The target was the bacterial protein KikA, with the sequence: MKKLLIPLIAAGSLLYLPASHAEDPCKVIMCMAGKLTGDSGGSECNSAEAAFFNIVKKNKHGFLPNHTKDARKAFLNECPDNGEGGSNQSMISQIISKYGKVRL

The starting nanobody, numbered sequentially along its chain, was: QVQLQESGGGLVQPGGSLRLSCAASGTTISSHLMGWYRQAPGKERELVASIFSSGITYYAESVEGRFTISRDNVKNTLYLQMNSLKPEDTAMYYCRDLDTGSWGQGTQVTVSS

Predicted complex (target, then binder):
């Protein structure tokens, strides 16, 4: 009888809730990539686009475009990329160049 | 010039299966974010599934567990295996290279009892 032994990487995995966002960063990259050329992927992408644009940095003086861009880029980079920084890095850069400082 | 050619659509009964193919030329799909989209009559085109260059996949909730995206990097061909098909899956299915923005011409899938 085999027993599934999931080696729990207890270090941080149990309480790592720093990624408390509802949307998968990989889904967000895919949906925002479609948006670059005017096609957002329909209703399947509404929440993913909202998750991206809801990342906003501001202080008491207002919107912080550069901090917002950096926060959005950091979120997209949470999508795993085990290989060369291939299309993920290029796609992330394009999304951030066009939408990184956009406030809706 | 990037060309994407879909095939494998057709008429199938509910619960049936189809495998779509997208043969690519003028691009190398193994290094690109690739996707399948669909458009039913009177509806906007919507994302169905995608595969990253790393091999990570994403599926729309309506197809998760039933559809599988894959690729053959030697043949430069993207696939969509569609199982447990429902009438709601009836649409024109399109292959897309999201890095280049290119679209295929589409292949019709019709699920009818």
């Amino acid at each position: 009888m085999k027993k599934l032994l999931i080696p729990l990487i207890a270090a941080g995995s149990l309480l790592y809730l720093p990624a408390s966002h509802a949307e998968d960063p990989c889904k967000v990259i895919m949906c925002m990539a479609g948006k670059l050329t005017g096609d957002s992927g329909g209703s399947e992408c509404n929440s993913a686009e909202a998750a991206f644009f809801n990342i906003v940095k501001k202080n008491k003086h207002g919107f912080l475009p550069n901090h917002t861009k950096d926060a959005r880029k950091a979120f997209l980079n949470e999508c795993p990329d085990n290989g060369e920084g291939g299309s993920n890095q290029s796609m992330i850069s394009q999304i951030i160049s066009k939408y990184g400082k956009v406030r809706l | 010039q990037v060309q994407l050619q879909e095939s494998g659509g057709g008429l199938v009964q509910p619960g049936g299966s189809l495998r779509l193919s997208c043969a690519a030329s003028g691009t190398t799909i193994s290094s690109h974010l690739m996707g399948w989209y669909r458009q039913a009559p009177g509806k906007e085109r919507e994302l169905v599934a995608s595969i990253f260059s790393s091999g990570i996949t994403y599926y729309a909730e309506s197809v998760e567990g039933r559809f599988t995206i894959s690729r053959d990097n030697v043949k430069n061909t993207l696939y969509l295996q569609m199982n447990s098909l429902k009438p709601e899956d009836t649409a024109m299915y399109y292959c897309r290279d999201l890095d280049t923005g290119s679209w295929g011409q589409g292949t019709q899938v019709t699920v009818s009892s």

All structures and effects on binding described here came from computed models of the complex, not from measurement.

The first step changed the nanobody's serine 53 to phenylalanine in CDR2 and aspartate 99 to isoleucine in CDR3. The variant ranked lower than the starting design. Ser53 had formed a hydrogen bond with target Ser87, whereas the phenyl ring, which has no hydroxyl, rested against target Ser87 and Asn88. Ile99 packed against target Met91, which the aspartate had only grazed. The added packing may not have repaid the lost hydrogen bond, although the two substitutions could not be judged separately.

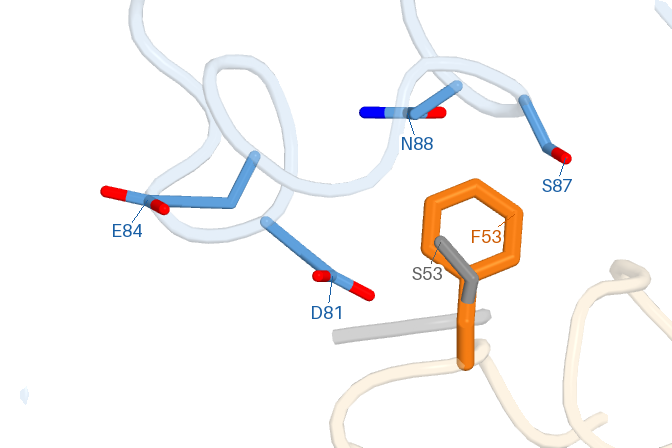
Serine 53 to phenylalanine, with the old side chain in gray, the new one in orange, and target Asp81, Glu84, Ser87 and Asn88 in blue. Throughout, dashed lines are the polar contacts of just the one model drawn; a bond that most other predictions lack is treated as absent in the text.

Changing phenylalanine 52 to threonine and isoleucine 56 to methionine, both in CDR2, was predicted to weaken binding greatly. No reliable complex was obtained. Phe52 had covered Cys26 and Ile29 on a target helix, and Ile56 had lain against Pro80 in a target loop. A small, polar threonine would cover that nonpolar surface poorly, and a flexible methionine might fit the proline less snugly.

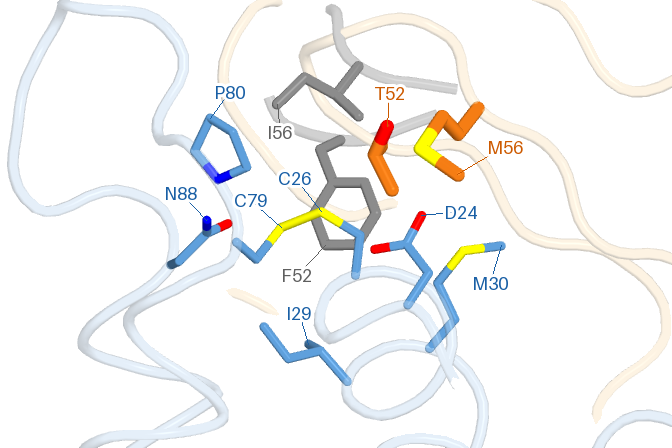
Phenylalanine 52 to threonine and isoleucine 56 to methionine, near target Cys26, Ile29, Met30 and Pro80.

Aspartate 99 to isoleucine, made alone in the starting design, also ranked lower. The isoleucine packed against target Ser87 and Met91, where the aspartate had made little contact, and nanobody Ser54 came to rest on target Asp81. These gains did not explain the decline.

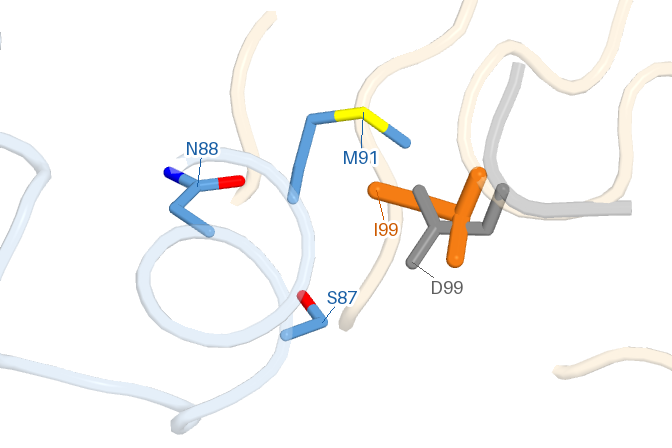
Aspartate 99 to isoleucine, beside target Ser87, Asn88 and Met91.

The next step combined serine 31 to glycine in CDR1 with serine 54 to glycine in CDR2. Its predicted effect was positive, and the variant became the current lead. Both serines had only brushed the target. Gly31 made no consistent contact, but Gly54 formed a backbone hydrogen bond with target Asp81, as did its neighbor Ser53, and nanobody Phe52 packed against the same aspartate. Nanobody Tyr37 gained contact with target Met30, while Tyr58 lost it. Glycine permits backbone conformations that other residues disfavor, which may have let CDR2 settle against the target loop, but neither substitution had been tested alone.

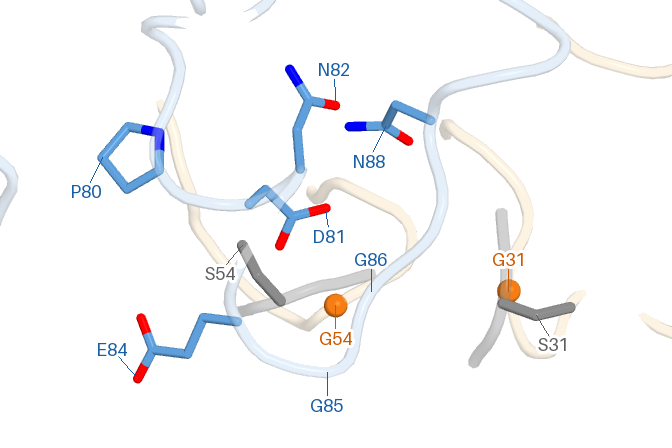
Serine 54 to glycine and serine 31 to glycine, with target residues including Pro80, Asp81, Asn82 and Asn88.

With leucine 33 to valine in CDR1 and tyrosine 58 to methionine in CDR2, the design ranked far below the current lead. Leu33 had packed against target Met30, whereas the shorter valine contacted target Met91 instead. Met58 preserved the tyrosine's packing on target Lys27 but could not reproduce its hydrogen bond to target Glu44. Although nanobody Asp99 gained a hydrogen bond to target Ser87, residues 52 to 54 lost their contacts with target Asp81, suggesting that the disturbance had spread along CDR2.

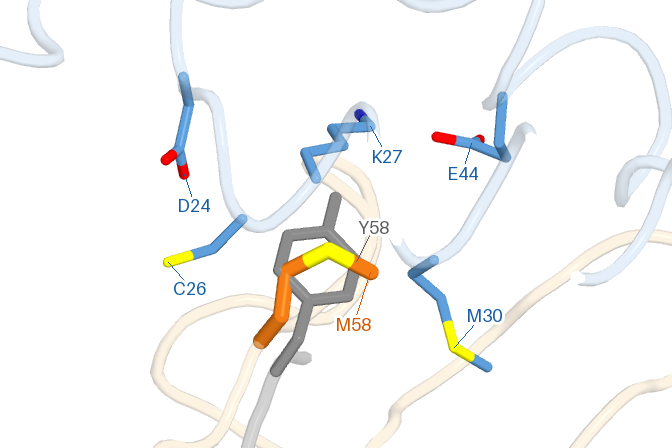
Tyrosine 58 to methionine, among target Asp24, Cys26, Lys27, Met30 and Glu44.

Serine 50 to histidine and glycine 55 to proline, both in CDR2, had a strongly negative predicted effect. The nanobody could no longer be placed with confidence. Ser50 had sat against target Met30, where an imidazole ring might not fit. Gly55 had made a backbone hydrogen bond to target Asp81, and proline both lacks an amide hydrogen and restricts the backbone. Either change could have been responsible.

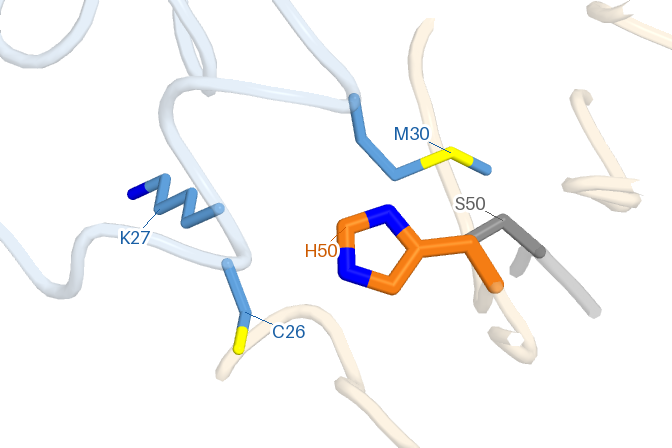
Serine 50 to histidine, near target Cys26, Lys27 and Met30.

Glycine 55 to arginine in CDR2, paired with leucine 98 to tyrosine in CDR3, likewise ranked much lower. The binding arrangement was left unresolved. A positive charge near target Asp81 might have seemed attractive, but Gly55 had engaged that residue through its backbone, perhaps in a conformation that favors glycine. Leu98 had fitted against target Met30 and Ala33, a nonpolar patch that may not accommodate a larger ring bearing a hydroxyl.

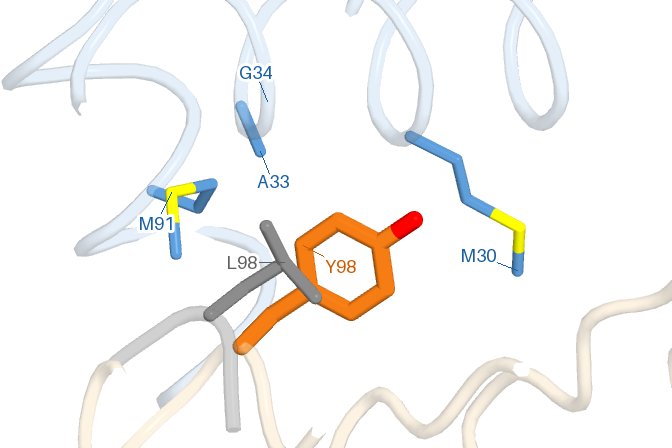
Leucine 98 to tyrosine, beside target Met30, Ala33, Gly34 and Met91.

The following step made tyrosine 58 to tryptophan and leucine 98 to valine, and was predicted to weaken binding. The indole packed against target Asp24, Lys27 and Glu44, but the tyrosine's hydrogen bond to Glu44 was gone. Valine still touched target Met30 but fell short of Ala33. Nanobody Gly54 gained a backbone hydrogen bond to target Asn82, while Phe52 and Ser53 lost contacts with target Asp81, and the nanobody's own Glu44 lost its hydrogen bond to the backbone of target Ser43. Broader packing at position 58 apparently did not offset these losses.

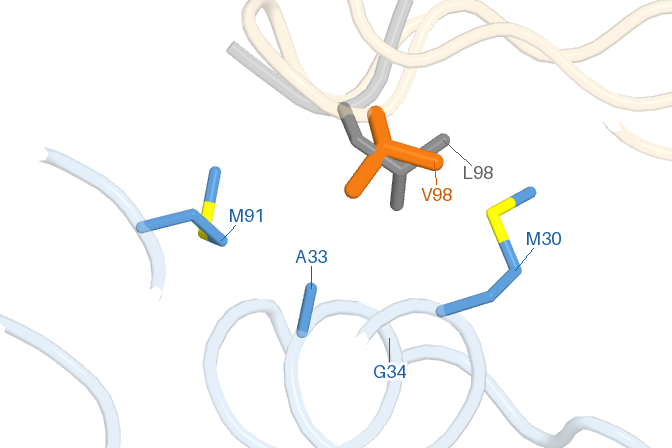
Leucine 98 to valine, beside target Met30, Ala33, Gly34 and Met91.

When tyrosine 58 to tryptophan was instead combined with leucine 33 to aspartate, the ranking fell sharply. No dependable pose emerged. Since the tryptophan had allowed a pose in the preceding step, suspicion fell on the aspartate, which put a charge where Leu33 had met the nonpolar side chain of target Met30. Burying a carboxylate without a partner is generally costly.

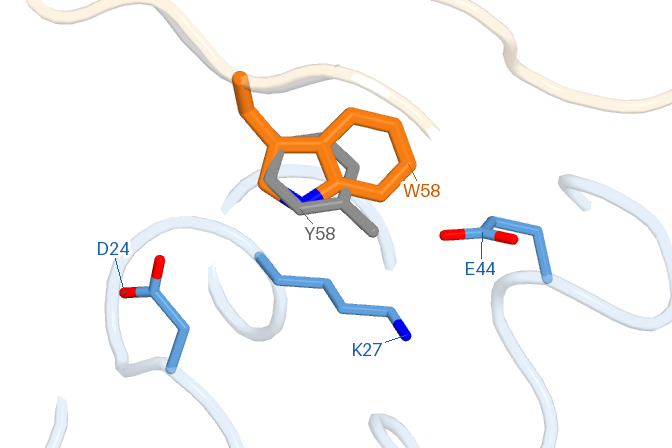
Tyrosine 58 to tryptophan, with the variant laid onto the earlier design's pose near target Asp24, Lys27 and Glu44.

Serine 53 to phenylalanine, made alone in the current lead, had a negative predicted effect. Here the serine had formed hydrogen bonds with target Asp81 and Asn88, including a backbone bond to Asp81. The ring only skimmed those residues and target Ser87, while nanobody Tyr37 and Leu98 lost their packing on target Met30. In this background, polar contacts seemed to have been surrendered for little in return.

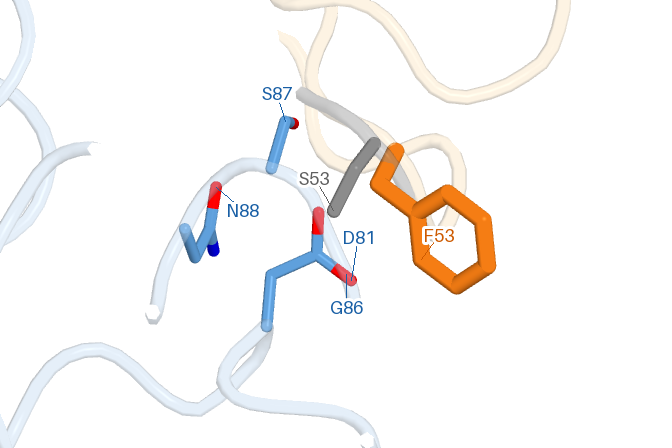
Serine 53 to phenylalanine, near target Asp81, Gly86, Ser87 and Asn88.

The single substitution serine 50 to leucine was predicted to weaken binding severely. The models gave no convincing placement of the nanobody. Leucine would ordinarily suit a methionine neighbor, but Ser50 already touched target Met30. Together with the histidine variant, this suggested that the position had room only for a small side chain.

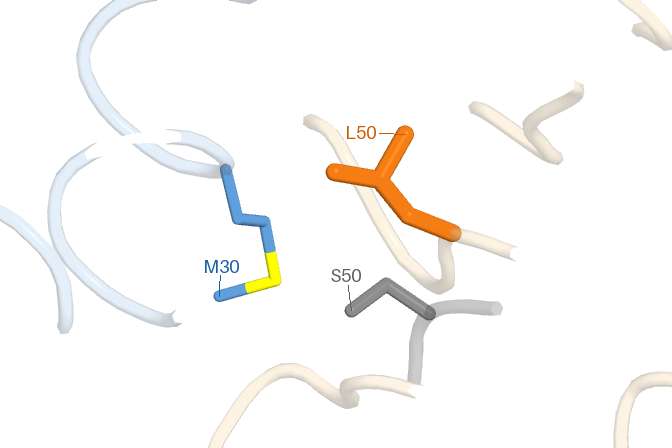
Serine 50 to leucine, next to target Met30.

Serine 53 to phenylalanine was next combined with tyrosine 58 to arginine. This variant ranked higher and became the current lead. Arg58 exchanged the tyrosine's contacts with target Lys27 and Glu44 for packing on target Asp24 and Cys26 and a salt bridge with Asp24. Phe53, in place of the serine's hydrogen bonds, now packed against target Asp81, Ser87, Asn88 and Met91. Because the phenylalanine alone had ranked lower, the gain depended on the arginine being present. The salt bridge may have helped seat CDR2 so that the ring could pack, although arginine was never tested by itself.

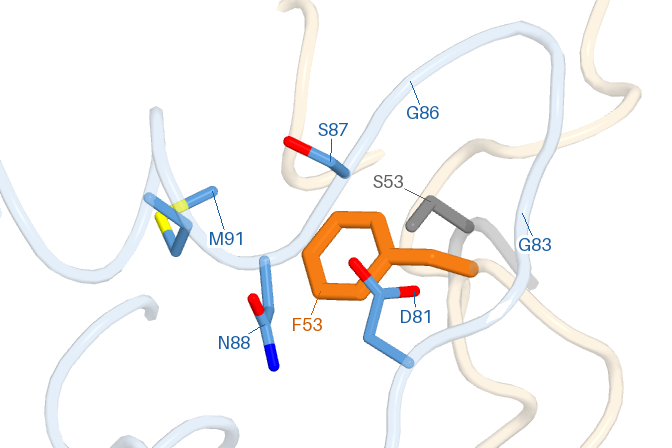
Serine 53 to phenylalanine, with target residues including Asp81, Ser87, Asn88 and Met91.

In CDR3, arginine 96 to serine and leucine 98 to glutamate produced a large negative predicted effect. The complex could not be modelled reliably. Arg96 had formed hydrogen bonds with target Thr37 and the backbone of Gly34 and Asp39, a span that serine is too short to cover. Glutamate meanwhile brought a charge to the nonpolar patch at target Met30 and Ala33. Both changes were plausible causes.

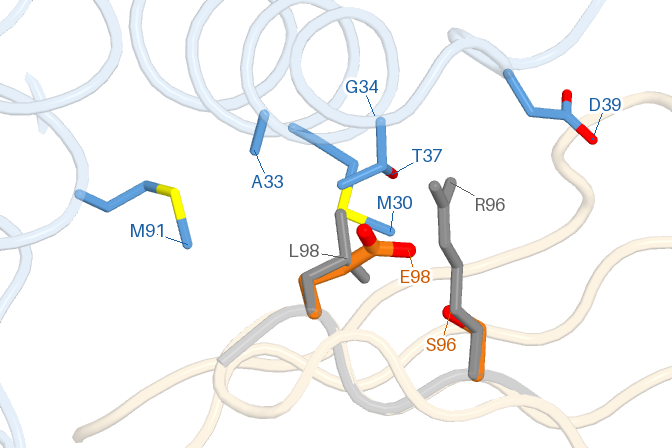
Leucine 98 to glutamate and arginine 96 to serine, with the variant laid onto the earlier design's pose near target Met30, Ala33, Thr37 and Asp39.

Reverting glycine 31 to serine in CDR1 left the ranking essentially unchanged, and the glycine was retained. It had only grazed target Gly86, and the serine made no lasting contact. This indifference suggested that the earlier gain from the paired glycines had come mainly from position 54.

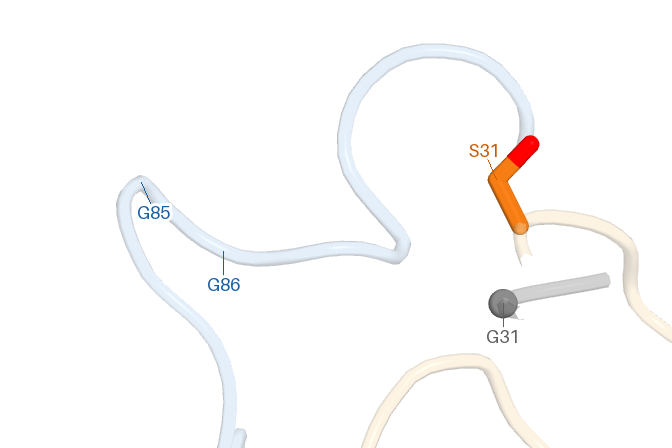
Glycine 31 to serine, near target Gly85 and Gly86.

Phenylalanine 52 to proline in CDR2, together with leucine 98 to glycine in CDR3, ranked far lower. Phe52 had covered target Cys26, Ile29 and Met30, of which proline reached only Cys26. Gly98 lost the leucine's packing on target Met30 and Ala33 and merely brushed Met30 and Met91. The nanobody shifted, bringing its Leu33 onto target Cys26 and Ile29 and its Tyr37 into a hydrogen bond with the backbone of target Met30. Nanobody Arg45 lost its salt bridge with target Asp39, and Ser50 and Phe53 also lost contacts. The large nonpolar side chains had probably helped hold the original orientation.

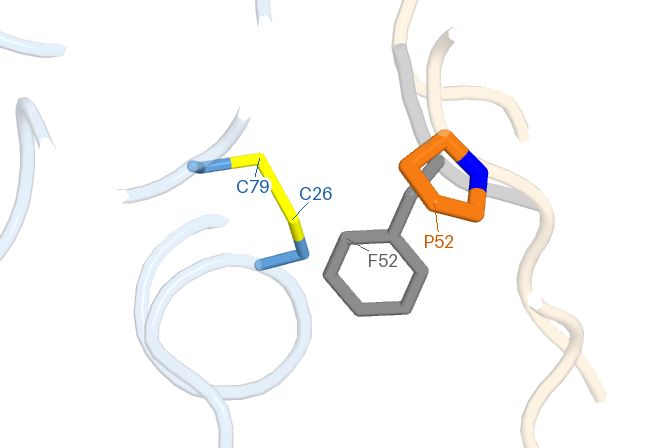
Phenylalanine 52 to proline, with the old binder laid onto the new pose near target Cys26 and Cys79.

Aspartate 99 to isoleucine was then made alone in the current lead. It was predicted to strengthen binding and was carried forward. Like the aspartate, the isoleucine made only slight contact with target Met91. Nanobody Arg96 gained packing on target Gly34, while Phe53 lost contact with target Ser87. These small changes did not explain the gain, and since the same substitution had ranked lower in the starting design, its effect evidently depended on the surrounding sequence.

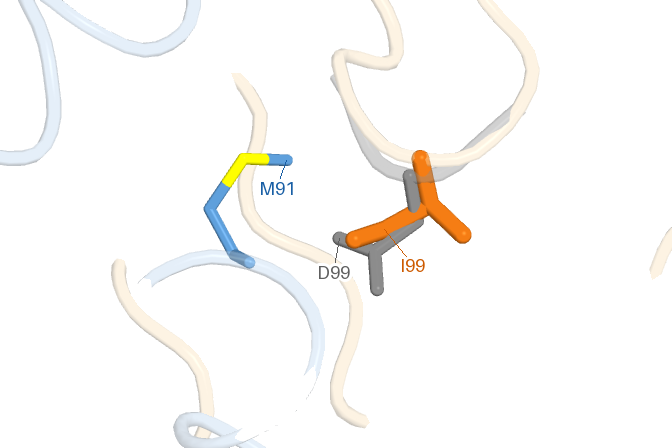
Aspartate 99 to isoleucine, beside target Met91.

Changing phenylalanine 53 to leucine and tyrosine 59 to lysine, both in CDR2, was predicted to weaken binding markedly. Phe53 had packed against target Asn88 and Met91 and made a backbone hydrogen bond to Asp81, whereas leucine lay against target Gly83 and Ser87. Tyr59 had been only marginally in touch with target Glu44, and lysine formed no steady contact despite its complementary charge. Nanobody Phe52 also lost its packing on target Met30 and Asp81, and the salt bridge from nanobody Arg45 to target Asp39 disappeared, suggesting a wider loosening of the interface.

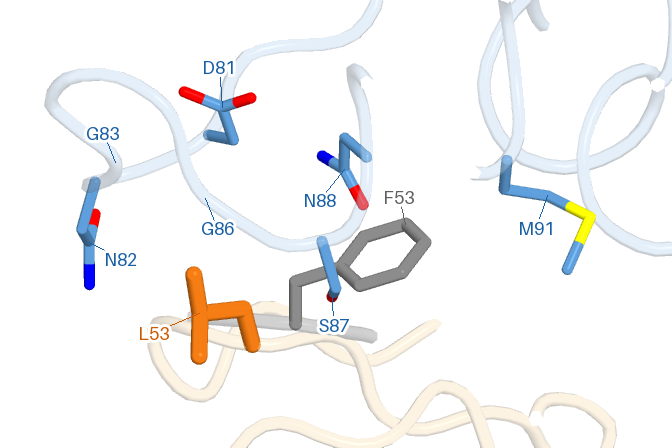
Phenylalanine 53 to leucine, with target residues including Asp81, Gly83, Ser87, Asn88 and Met91.

The predicted effect of leucine 33 to phenylalanine in CDR1 with phenylalanine 53 to tyrosine in CDR2 was strongly negative. No trustworthy pose was found. Leu33 had contacted both Met30 and Met91 of the target, and a rigid ring may have crowded them. The added hydroxyl at position 53 could also have disturbed the fit against target Asn88 and Met91.

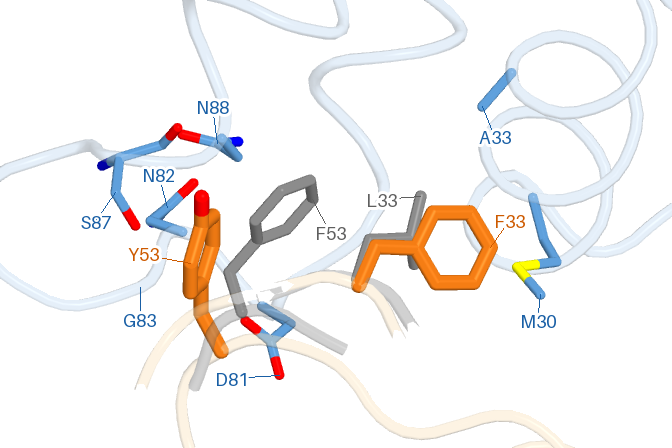
Phenylalanine 53 to tyrosine and leucine 33 to phenylalanine, with the variant laid onto the earlier design's pose near target Met30, Asp81, Ser87 and Asn88.

Leucine 33 to tryptophan and methionine 34 to tyrosine, both in CDR1, ranked far below the current lead. The nanobody's position was again uncertain. Tryptophan was probably too bulky for the space Leu33 had filled against target Met30 and Met91. Nanobody Met34 had scarcely touched target Met30, so any harm from the tyrosine may have arisen within the nanobody itself.

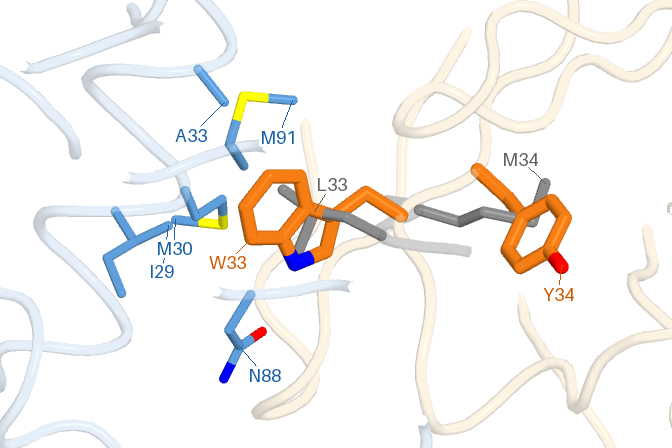
Leucine 33 to tryptophan and methionine 34 to tyrosine, near target Ile29, Met30, Ala33, Asn88 and Met91.

The best design overall carried serine 31 to glycine, serine 53 to phenylalanine, serine 54 to glycine, tyrosine 58 to arginine and aspartate 99 to isoleucine. It ranked far higher than the starting design, and its interface was predicted with confidence.

Its sequence was: QVQLQESGGGLVQPGGSLRLSCAASGTTISGHLMGWYRQAPGKERELVASIFFGGITRYAESVEGRFTISRDNVKNTLYLQMNSLKPEDTAMYYCRDLITGSWGQGTQVTVSS

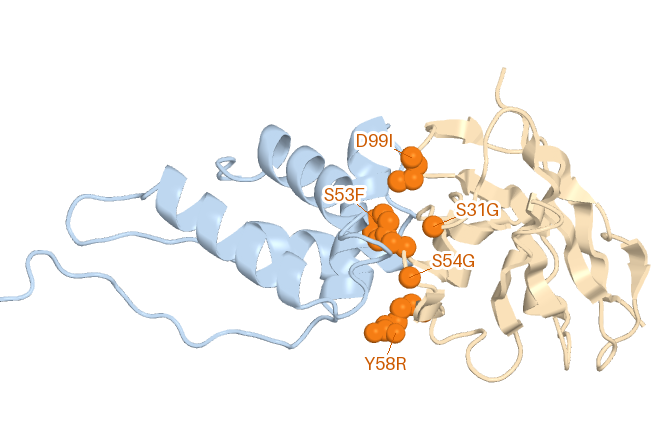
The whole final complex, with the target in pale blue, the nanobody in pale orange and the side chains that differ from the start as orange spheres.

The predictions favored a binder that enclosed KikA's helical Met30 and the nearby Cys26, Ile29 and Ala33 with closely fitted, mostly nonpolar side chains. These were leucine at nanobody positions 33 and 98, phenylalanine at 52 and a small serine at 50, supported by framework Tyr37 and Leu47. The target's Asp81 loop was best met by CDR2 backbone hydrogen bonds, with glycine at 54 and 55 and Ile56 against target Pro80.

Around this core, the models favored arginines for polar contacts: Arg58 with target Asp24, framework Arg45 with target Asp39, and Arg96 with target Thr37 and the neighboring backbone. Phenylalanine at 53, against target Asn88 and Met91, was favored only alongside Arg58, and isoleucine at 99 only in the later background. Position 31 accepted either serine or glycine. The predictions argued against enlarging position 50, shrinking 52, replacing Gly55 or Arg96, and making 33 or 98 larger, smaller or charged, although most of that evidence came from paired substitutions.